# A helical minibinder against ribosome-binding factor A

This site posed a problem of mixed chemistry: its greasy leucines and isoleucines lay among hydroxyls, amides and charges. A binder had to cover the hydrocarbon without stranding polar groups that would otherwise bond to water. The target was ribosome-binding factor A from Pseudobdellovibrionaceae, possibly a single domain of it. Nothing was measured at the bench, and all structures and binding outcomes were computed.

Target sequence: MKNMNDGRRVARVEREVQSVISTFIIQRLQRELPGLITVTRVQIPADLRQARVFVSLLQINPEELQKETEAKVLKNAVGILQHWAPDIQDEIGSKLDMKYLPKLTFFADESTEKILKIERIISGFSKDPKKTEDSE

Starting binder: HRSREERERRELRQLQAALAAFQARLARLAEDPGFGPDERRRLTENFEFIRRLIAERIRELEEELQ

Predicted structure:
């Protein structure tokens, strides 16, 4: 009985935590990050004490592309997010009514990077149709 | 302060470019036959959510820079 309720509760908590973290990253951390970082998945054990947060680099700032590889940029972004983990945890506490605030650990999501890489390669050959239109 | 305004204007331009790229990604995702229906739905929902967050931040910066 409790196991079925725990599964629904965990899934709801995962979705809510992902929303809060995504909002914090996009709306409050853009100046700290080397590009547009998105949360792709949050995994929370049944005890709700930890949260594994997977992130992907959706768009890299152009100046970073000339200096470092995408993999290194994403790794640096994960480190920046981990530094901000206490502040993000506090935001979770202020936005969600949770009995325990999960401890956040950030990881690179390499499974989604293939989608981003394919899009960039296509855009790179044509100089990204959006970039061409913006730079006119 | 002037340096703060410069950083905000740079952020605004970066977000506007990202918003345009999101629209292209959504269009390609909808037309790409390589994605299964569950994967397409999950990616579409996540991209739509992120697009709304970007648009909201753009509006906030525009109000601050007036």
């Amino acid at each position: 009985m409790k196991n079925m309720n725990d599964g629904r509760r965990v899934a709801r908590v995962e979705r809510e935590v992902q929303s809060v973290i995504s909002t914090f990253i996009i709306q409050r951390l853009q100046r700290e990050l080397p590009g547009l970082i998105t949360v792709t998945r949050v995994q929370i054990p049944a005890d709700l004490r930890q949260a594994r947060v997977f992130v992907s680099l959706l768009q890299i700032n152009p100046e970073e592309l000339q200096k470092e590889t995408e993999a290194k940029v994403l790794k640096n972004a994960v480190g920046i997010l981990q530094h901000w983990a206490p502040d993000i945890q506090d935001e979770i506490g202020s936005k969600l009514d949770m009995k325990y605030l999960p401890k956040l650990t950030f990881f690179a999501d390499e499974s989604t990077e293939k989608i981003l890489k394919i899009e960039r390669i296509i855009s790179g050959f044509s100089k990204d149709p959006k970039k061409t239109e913006d730079s006119e | 302060h002037r340096s703060r305004e410069e950083r905000e204007r740079r952020e605004l331009r970066q977000l506007q470019a990202a918003l345009a790229a999101f629209q292209a990604r959504l269009a390609r995702l909808a037309e790409d036959p390589g994605f299964g229906p569950d994967e397409r739905r999950r990616l579409t929902e996540n991209f739509e959510f992120i697009r709304r967050l970007i648009a909201e931040r753009i509006r906030e910066l525009e109000e601050e820079l007036q």

The 66-residue binder met the target with two helices joined by a loop. In the first, Phe22 and Arg25 rested on the target's strand residue Leu58. In the second, Phe49, Ile50 and Leu53 lay along the target helix bearing Ser19, Ser22, Thr23 and Ile26. Each step changed the binder and was compared with the best design so far, called the reference.

## The first helix and the target's strands

Step 1 changed arginine 25 to lysine and arginine 28 to glutamine, and predicted binding was weaker. Arg25 had touched target Leu58 and hydrogen-bonded to its backbone, whereas Arg28 had no consistent partner. The variant could not be placed reliably on the target. Losing Arg25's bond was a plausible cause, though the changes were not separated.

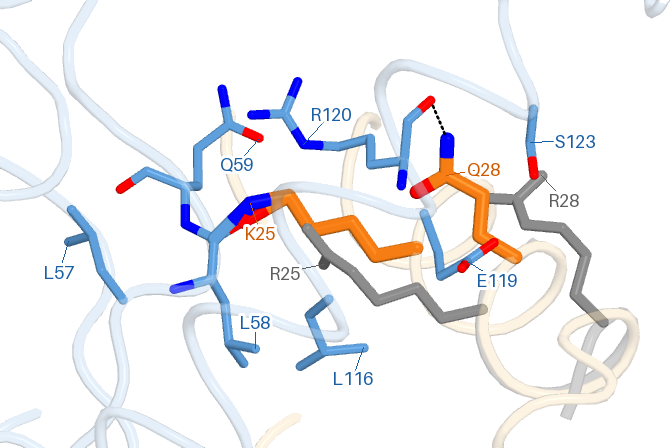
Arginine 25 to lysine and arginine 28 to glutamine near target Leu58, Gln59 and Leu116, with old side chains gray, new ones orange and target residues blue. Each close-up shows one of several predicted models, with close polar atoms joined by dashes; the description keeps to bonds found in a majority of the models.

Step 2, alanine 18 to glycine with alanine 21 to glutamine, was predicted to boost binding and became the reference. Ala18 had only grazed target Leu36 and Gln59. Gly18 hydrogen-bonded to Gln59 through its backbone, and Gln21 brushed the same residue. Across the interface, binder Asn46 gained hydrogen bonds to target Gln18 and the Val39 backbone. Removing a methyl group may have let the binder settle closer, but the credit belonged to the pair.

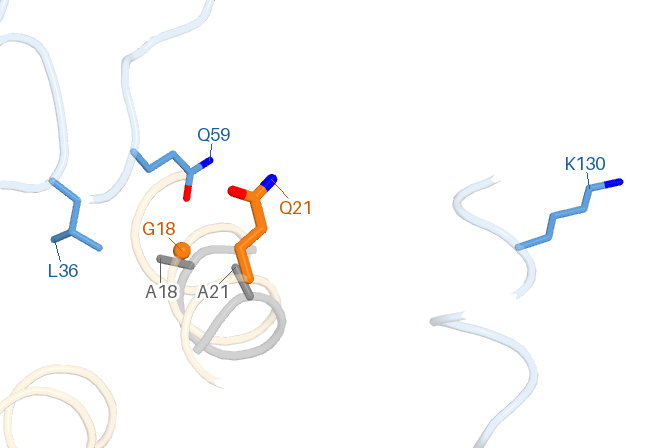
Alanine 18 to glycine and alanine 21 to glutamine, with target Leu36 and Gln59.

In step 3, arginine 10 to lysine and arginine 28 to glutamate gave a design inferior by the score. Lys10 preserved the salt bridge to target Glu63. Arg28, by then lying against target Ile118 and Ile122, gave way to a glutamate with no stable contact, perhaps because its shorter, acidic side chain covered hydrocarbon poorly.

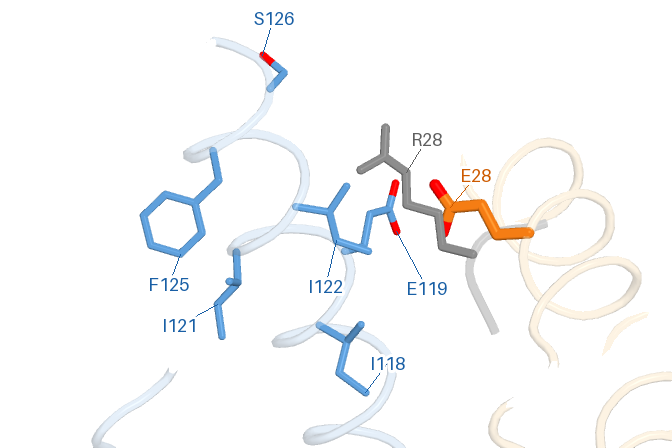
Arginine 28 to glutamate, with target Ile118, Glu119 and Ile122.

Step 4 changed arginine 7 to alanine and phenylalanine 22 to histidine; predicted binding was far stronger, and both were carried forward. Position 7 still just skimmed target Arg31, and His22 sat on target Leu58 as Phe22 had. Elsewhere, binder Arg25 gained a hydrogen bond to target Thr38, and binder Phe35 and Phe47 met target Leu116, although Gln14 left target Gly35. Less positive charge near Arg31, or a smaller ring that eased seating, could have contributed.

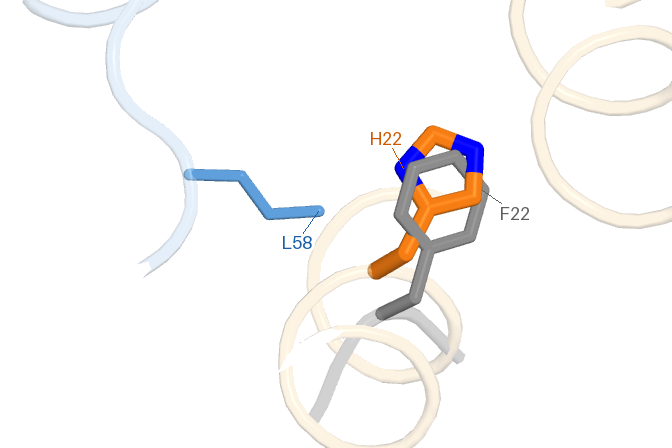
Phenylalanine 22 to histidine, with target Leu58.

Step 5 combined arginine 25 to lysine with leucine 53 to isoleucine and was predicted to diminish binding. Lys25 stayed on target Leu58 but lost arginine's hydrogen bond to Thr38 and salt bridge to Glu113. Ile53 retained target Ser22, Thr23 and Ile26 and added Gln27, while binder Phe35 and Phe47 came off Leu116. Lysine was the likelier culprit, since its single amino group cannot span partners as a guanidinium can.

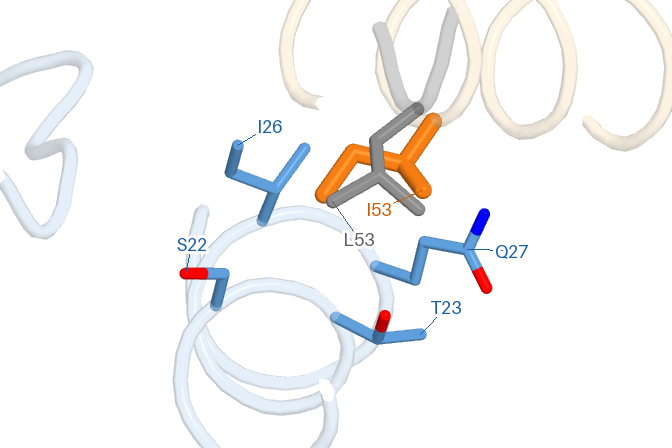
Leucine 53 to isoleucine, with target Ser22, Thr23, Ile26 and Gln27.

## Along the target helix from Gln18 to Arg31

Step 6, arginine 4 to glutamate with phenylalanine 49 to leucine, was superior by the score and became the reference. Arg4 had lacked a lasting partner, whereas Glu4 formed a salt bridge with target Arg31. Leu49 covered target Ser19 as the aromatic ring had. The new charge pair offered the simplest explanation, though leucine may have helped too.

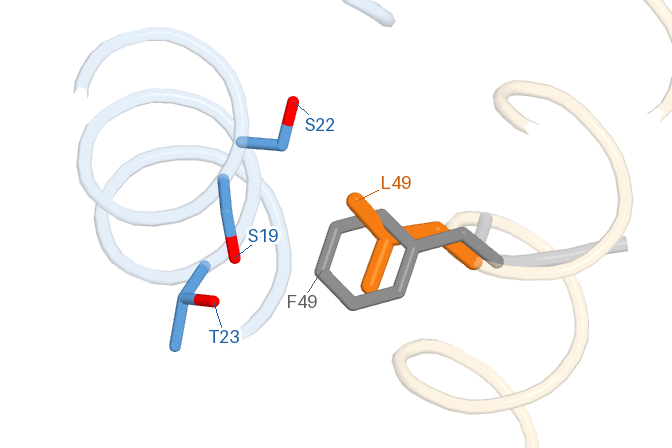
Phenylalanine 49 to leucine, with target Ser19, Ser22 and Thr23.

With glutamate 56 to proline and arginine 57 to lysine in step 7, predicted binding became much weaker. Pro56 lost glutamate's faint contact with target Gln27, and Lys57 only brushed the glutamine that Arg57 had leaned on. The binder shifted, taking its Leu15 off target Leu36 and its Gln21 off Leu58. Proline lacks the backbone NH needed within a helix, so distortion was a likely cause.

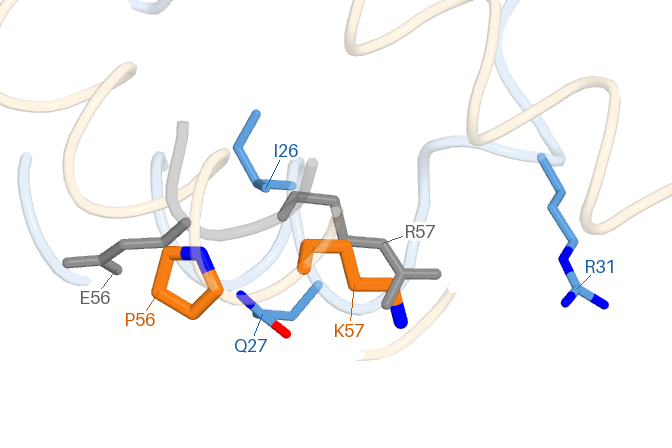
Glutamate 56 to proline and arginine 57 to lysine, with target Ile26, Gln27 and Arg31.

Step 8 changed asparagine 46 to alanine and leucine 53 to proline, which was predicted to diminish binding sharply. Ala46 could not replace the hydrogen bonds to target Gln18 and Val39. Pro53 held on to target Ile26 but lost Ser22, Thr23 and a backbone hydrogen bond to Gln27. Either loss could have mattered, and proline probably strained the helix as well.

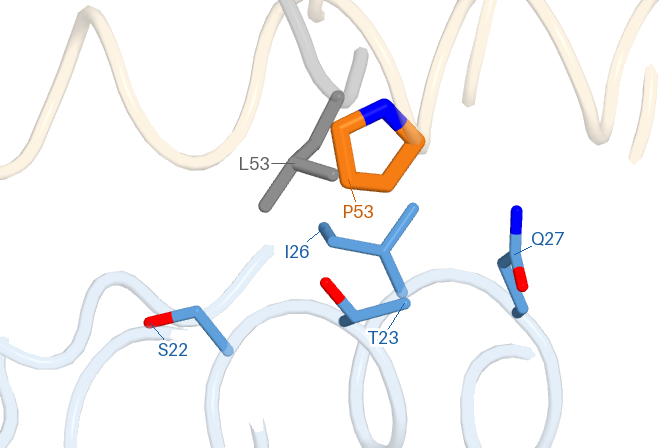
Leucine 53 to proline, with target Ser22, Thr23, Ile26 and Gln27.

Step 9, glutamine 21 to proline with isoleucine 50 to phenylalanine, was far inferior by the score. Pro21 gave up target Leu58 and merely grazed Gln59. Phe50 kept target Ile26 and Thr38 and reached Leu58, yet binder Leu15, Arg25 and Phe35 each lost a contact. A bent first helix or a ring too bulky for its place could have pried these away.

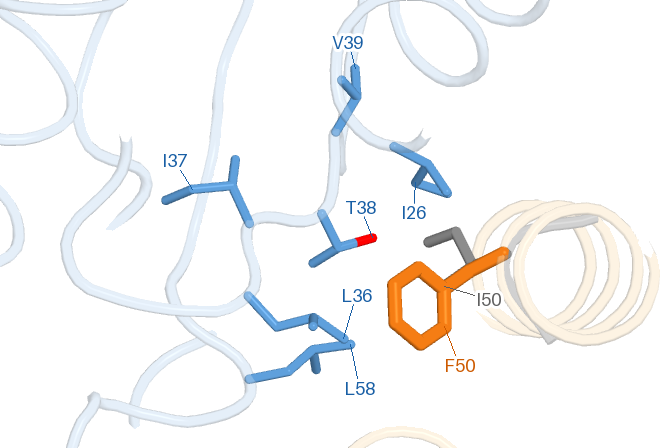
Isoleucine 50 to phenylalanine, with target Ile26, Thr38 and Leu58.

## The loop and the second helix

Predicted binding was also much weaker in step 10, after phenylalanine 35 to isoleucine and leucine 53 to glutamine. In the loop, Phe35 had spanned target Ile115 and Leu116, but Ile35 reached only Ile115. Gln53 retained just Ser22 of leucine's target partners, and neighbouring Ile54 left target Leu36. Both changes reduced nonpolar coverage, which plausibly explained the drop.

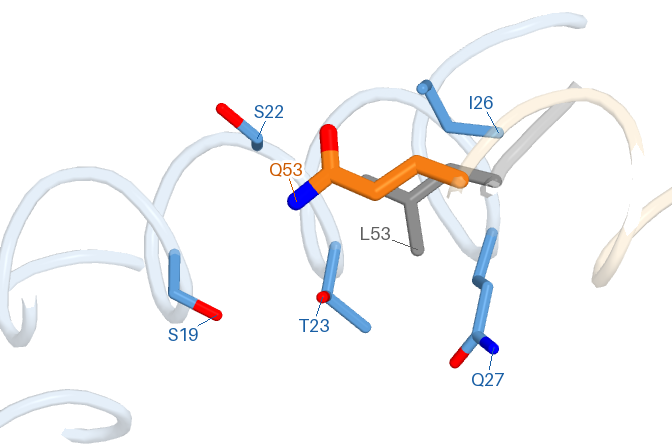
Leucine 53 to glutamine, with target Ser22, Thr23, Ile26 and Gln27.

Step 11 changed aspartate 32 to serine and asparagine 46 to aspartate, and was predicted to diminish binding. Loop position 32 remained marginal beside target Ile115 and Leu116. Asp46 still touched target Gln18 but lost the hydrogen bonds to it and to the Val39 backbone. Aspartate has nearly asparagine's shape but lacks its donor NH₂, suggesting that this spot needed a hydrogen-bond donor.

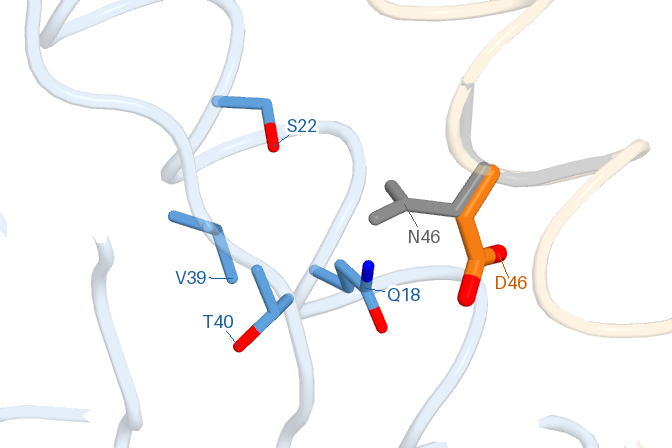
Asparagine 46 to aspartate, with target Gln18, Val39 and Thr40.

## Around the target's Gln30, Arg31 and Leu36

Glutamate 8 to arginine and phenylalanine 47 to leucine, in step 12, proved inferior by the score. Glu8 had lightly touched target Arg31, so Arg8 put like charges close together. Leu47 no longer reached target Leu116, and binder Arg42 lost its contacts with target Thr40 and Arg41. Repulsion and lost packing were both reasonable explanations.

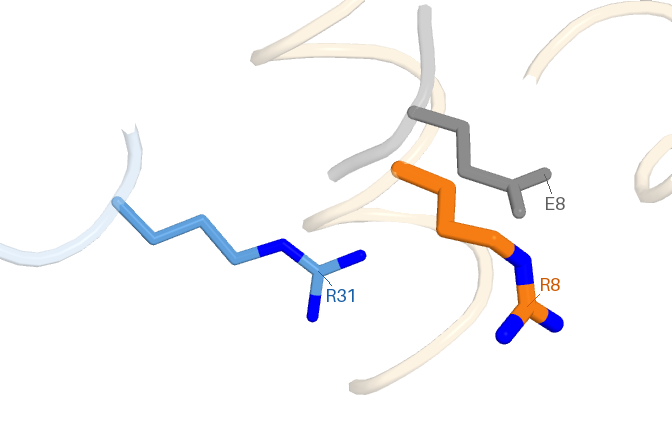
Glutamate 8 to arginine, with target Arg31.

Step 13 changed glutamate 8 to tyrosine and glutamate 11 to glutamine, leaving predicted binding weaker. Tyr8 made only glancing contact with target Arg31. Gln11 stayed against target Gln30 and added a backbone hydrogen bond, but forfeited the salt bridge to Arg31; binder Ile54 also left target Leu36. Together with steps 6 and 12, this suggested that Arg31 favored acidic neighbours.

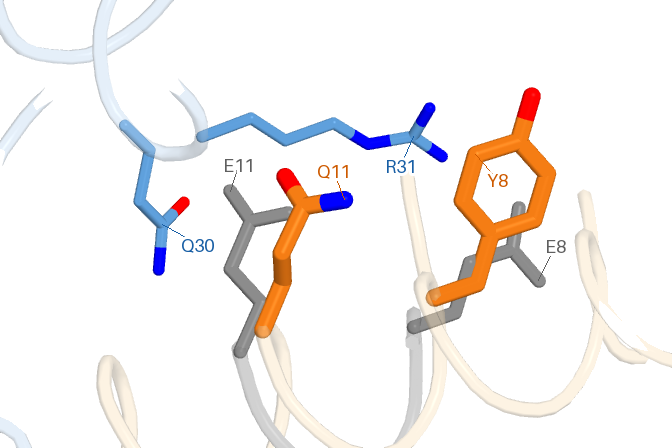
Glutamate 8 to tyrosine and glutamate 11 to glutamine, with target Gln30 and Arg31.

Step 14 paired leucine 15 to methionine with isoleucine 54 to proline and was far inferior by the score. Both original residues had rested on target Leu36, with Ile54 also covering Ile26. No trustworthy placement emerged for the variant, so its contacts could not be read. Proline within the helix seemed more suspect than the mild switch to methionine.

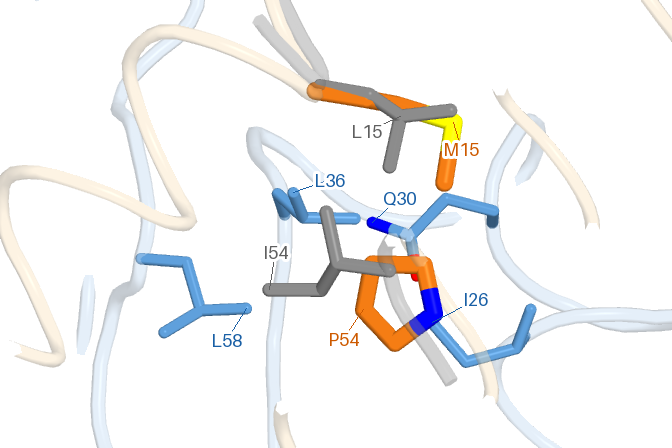
Leucine 15 to methionine and isoleucine 54 to proline, with target Ile26, Gln30 and Leu36.

## Where the target's strands meet Glu113 and Ile118

In step 15, arginine 25 to asparagine and leucine 53 to tryptophan were predicted to diminish binding severely. Arg25 had hydrogen-bonded to target Thr38 and Ser56, lain against Leu58 and Ile118, and paired with Glu113. The variant's position on the target was too uncertain to interpret. Asparagine was presumably too short for that network, and tryptophan may have crowded leucine's seat beside target Ile26.

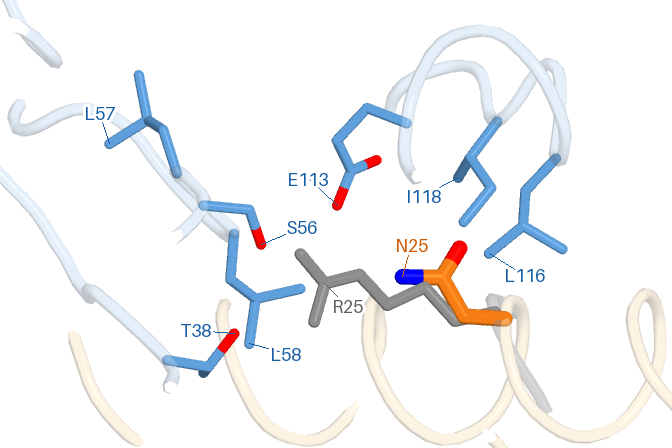
Arginine 25 to asparagine, laid onto the earlier design's pose, with target Thr38, Ser56, Leu58, Glu113 and Ile118.

Step 16 changed leucine 15 to histidine and arginine 28 to isoleucine, and predicted binding was far weaker. His15 met target Gln30 instead of Leu36, while Ile28 traded light contacts around target Ile118 for packing on Glu119. Binder Glu8 gained a salt bridge to target Arg31, but Arg25 lost Glu113, Phe35 lost Leu116 and Ile54 lost Leu36. A polar ring may have suited the greasy Leu36 patch poorly.

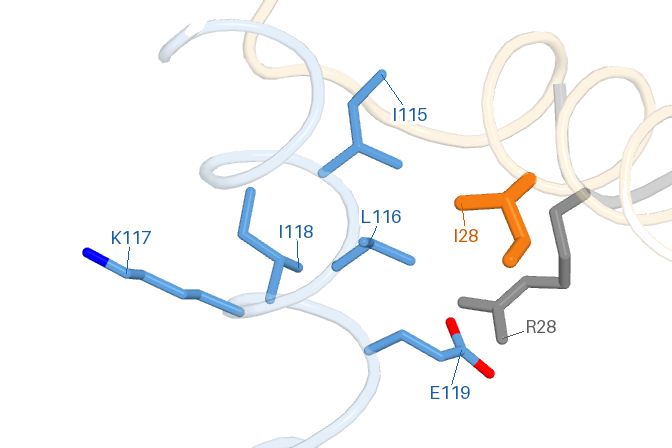
Arginine 28 to isoleucine, with target Leu116, Lys117, Ile118 and Glu119.

Step 17, histidine 22 to asparagine with arginine 42 to glutamate, left predicted binding about the same, and the reference stood. Asn22 maintained the contact with target Leu58. Arg42 had hydrogen-bonded to the target's Thr40 backbone while lying against the like-charged Arg41; Glu42 engaged neither. Relief from repulsion may have offset the lost contacts.

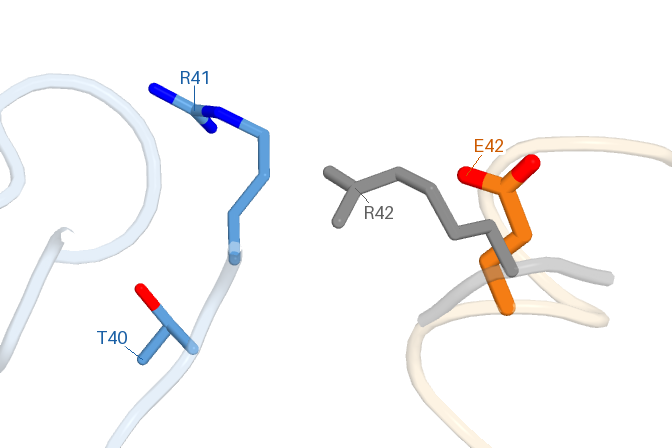
Arginine 42 to glutamate, with target Thr40 and Arg41.

## The whole interface

The best design came from step 6 and carried the changes of steps 2, 4 and 6: Glu4, Ala7, Gly18, Gln21, His22 and Leu49. Its predicted binding was far stronger than the starting binder's, and its interface was modelled with confidence.

Final binder: HRSEEEAERRELRQLQAGLAQHQARLARLAEDPGFGPDERRRLTENFELIRRLIAERIRELEEELQ

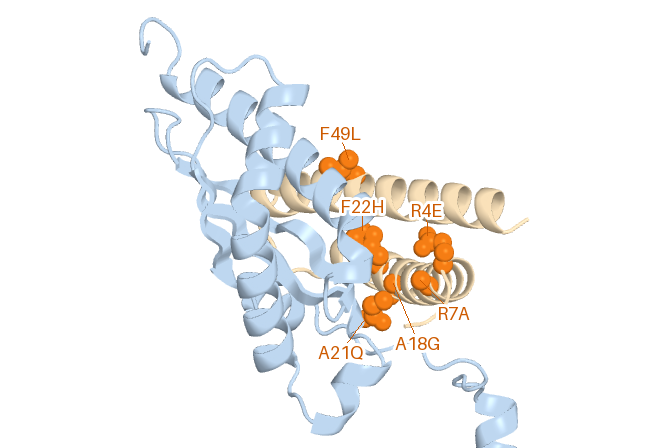
The final complex, with the target pale blue, the binder pale orange and side chains that differ from the start as orange spheres.

Because changes came in pairs, each preference remained an inference. The predictions favored two polar anchors on the binder: Arg25, long enough to join target Thr38, Ser56 and Glu113 while covering Leu58, and Asn46, an amide bonding to target Gln18 and the Val39 backbone. They also favored glutamates at binder positions 4, 8 and 11, facing target Arg31.

Nonpolar coverage came from the binder's aliphatic Leu15, Ile50, Leu53 and Ile54 over target Ile26 and Leu36, and from aromatic Phe35 and Phe47 at target Leu116. Binder positions 22 and 49 did not appear to need phenylalanine, and position 42 seemed tolerant. The predictions counselled against prolines within the helices, added positive charge near target Arg31, shorter side chains at binder position 25, loss of the amide at 46, and polar or oversized replacements for the aliphatic residues that covered Ile26 and Leu36.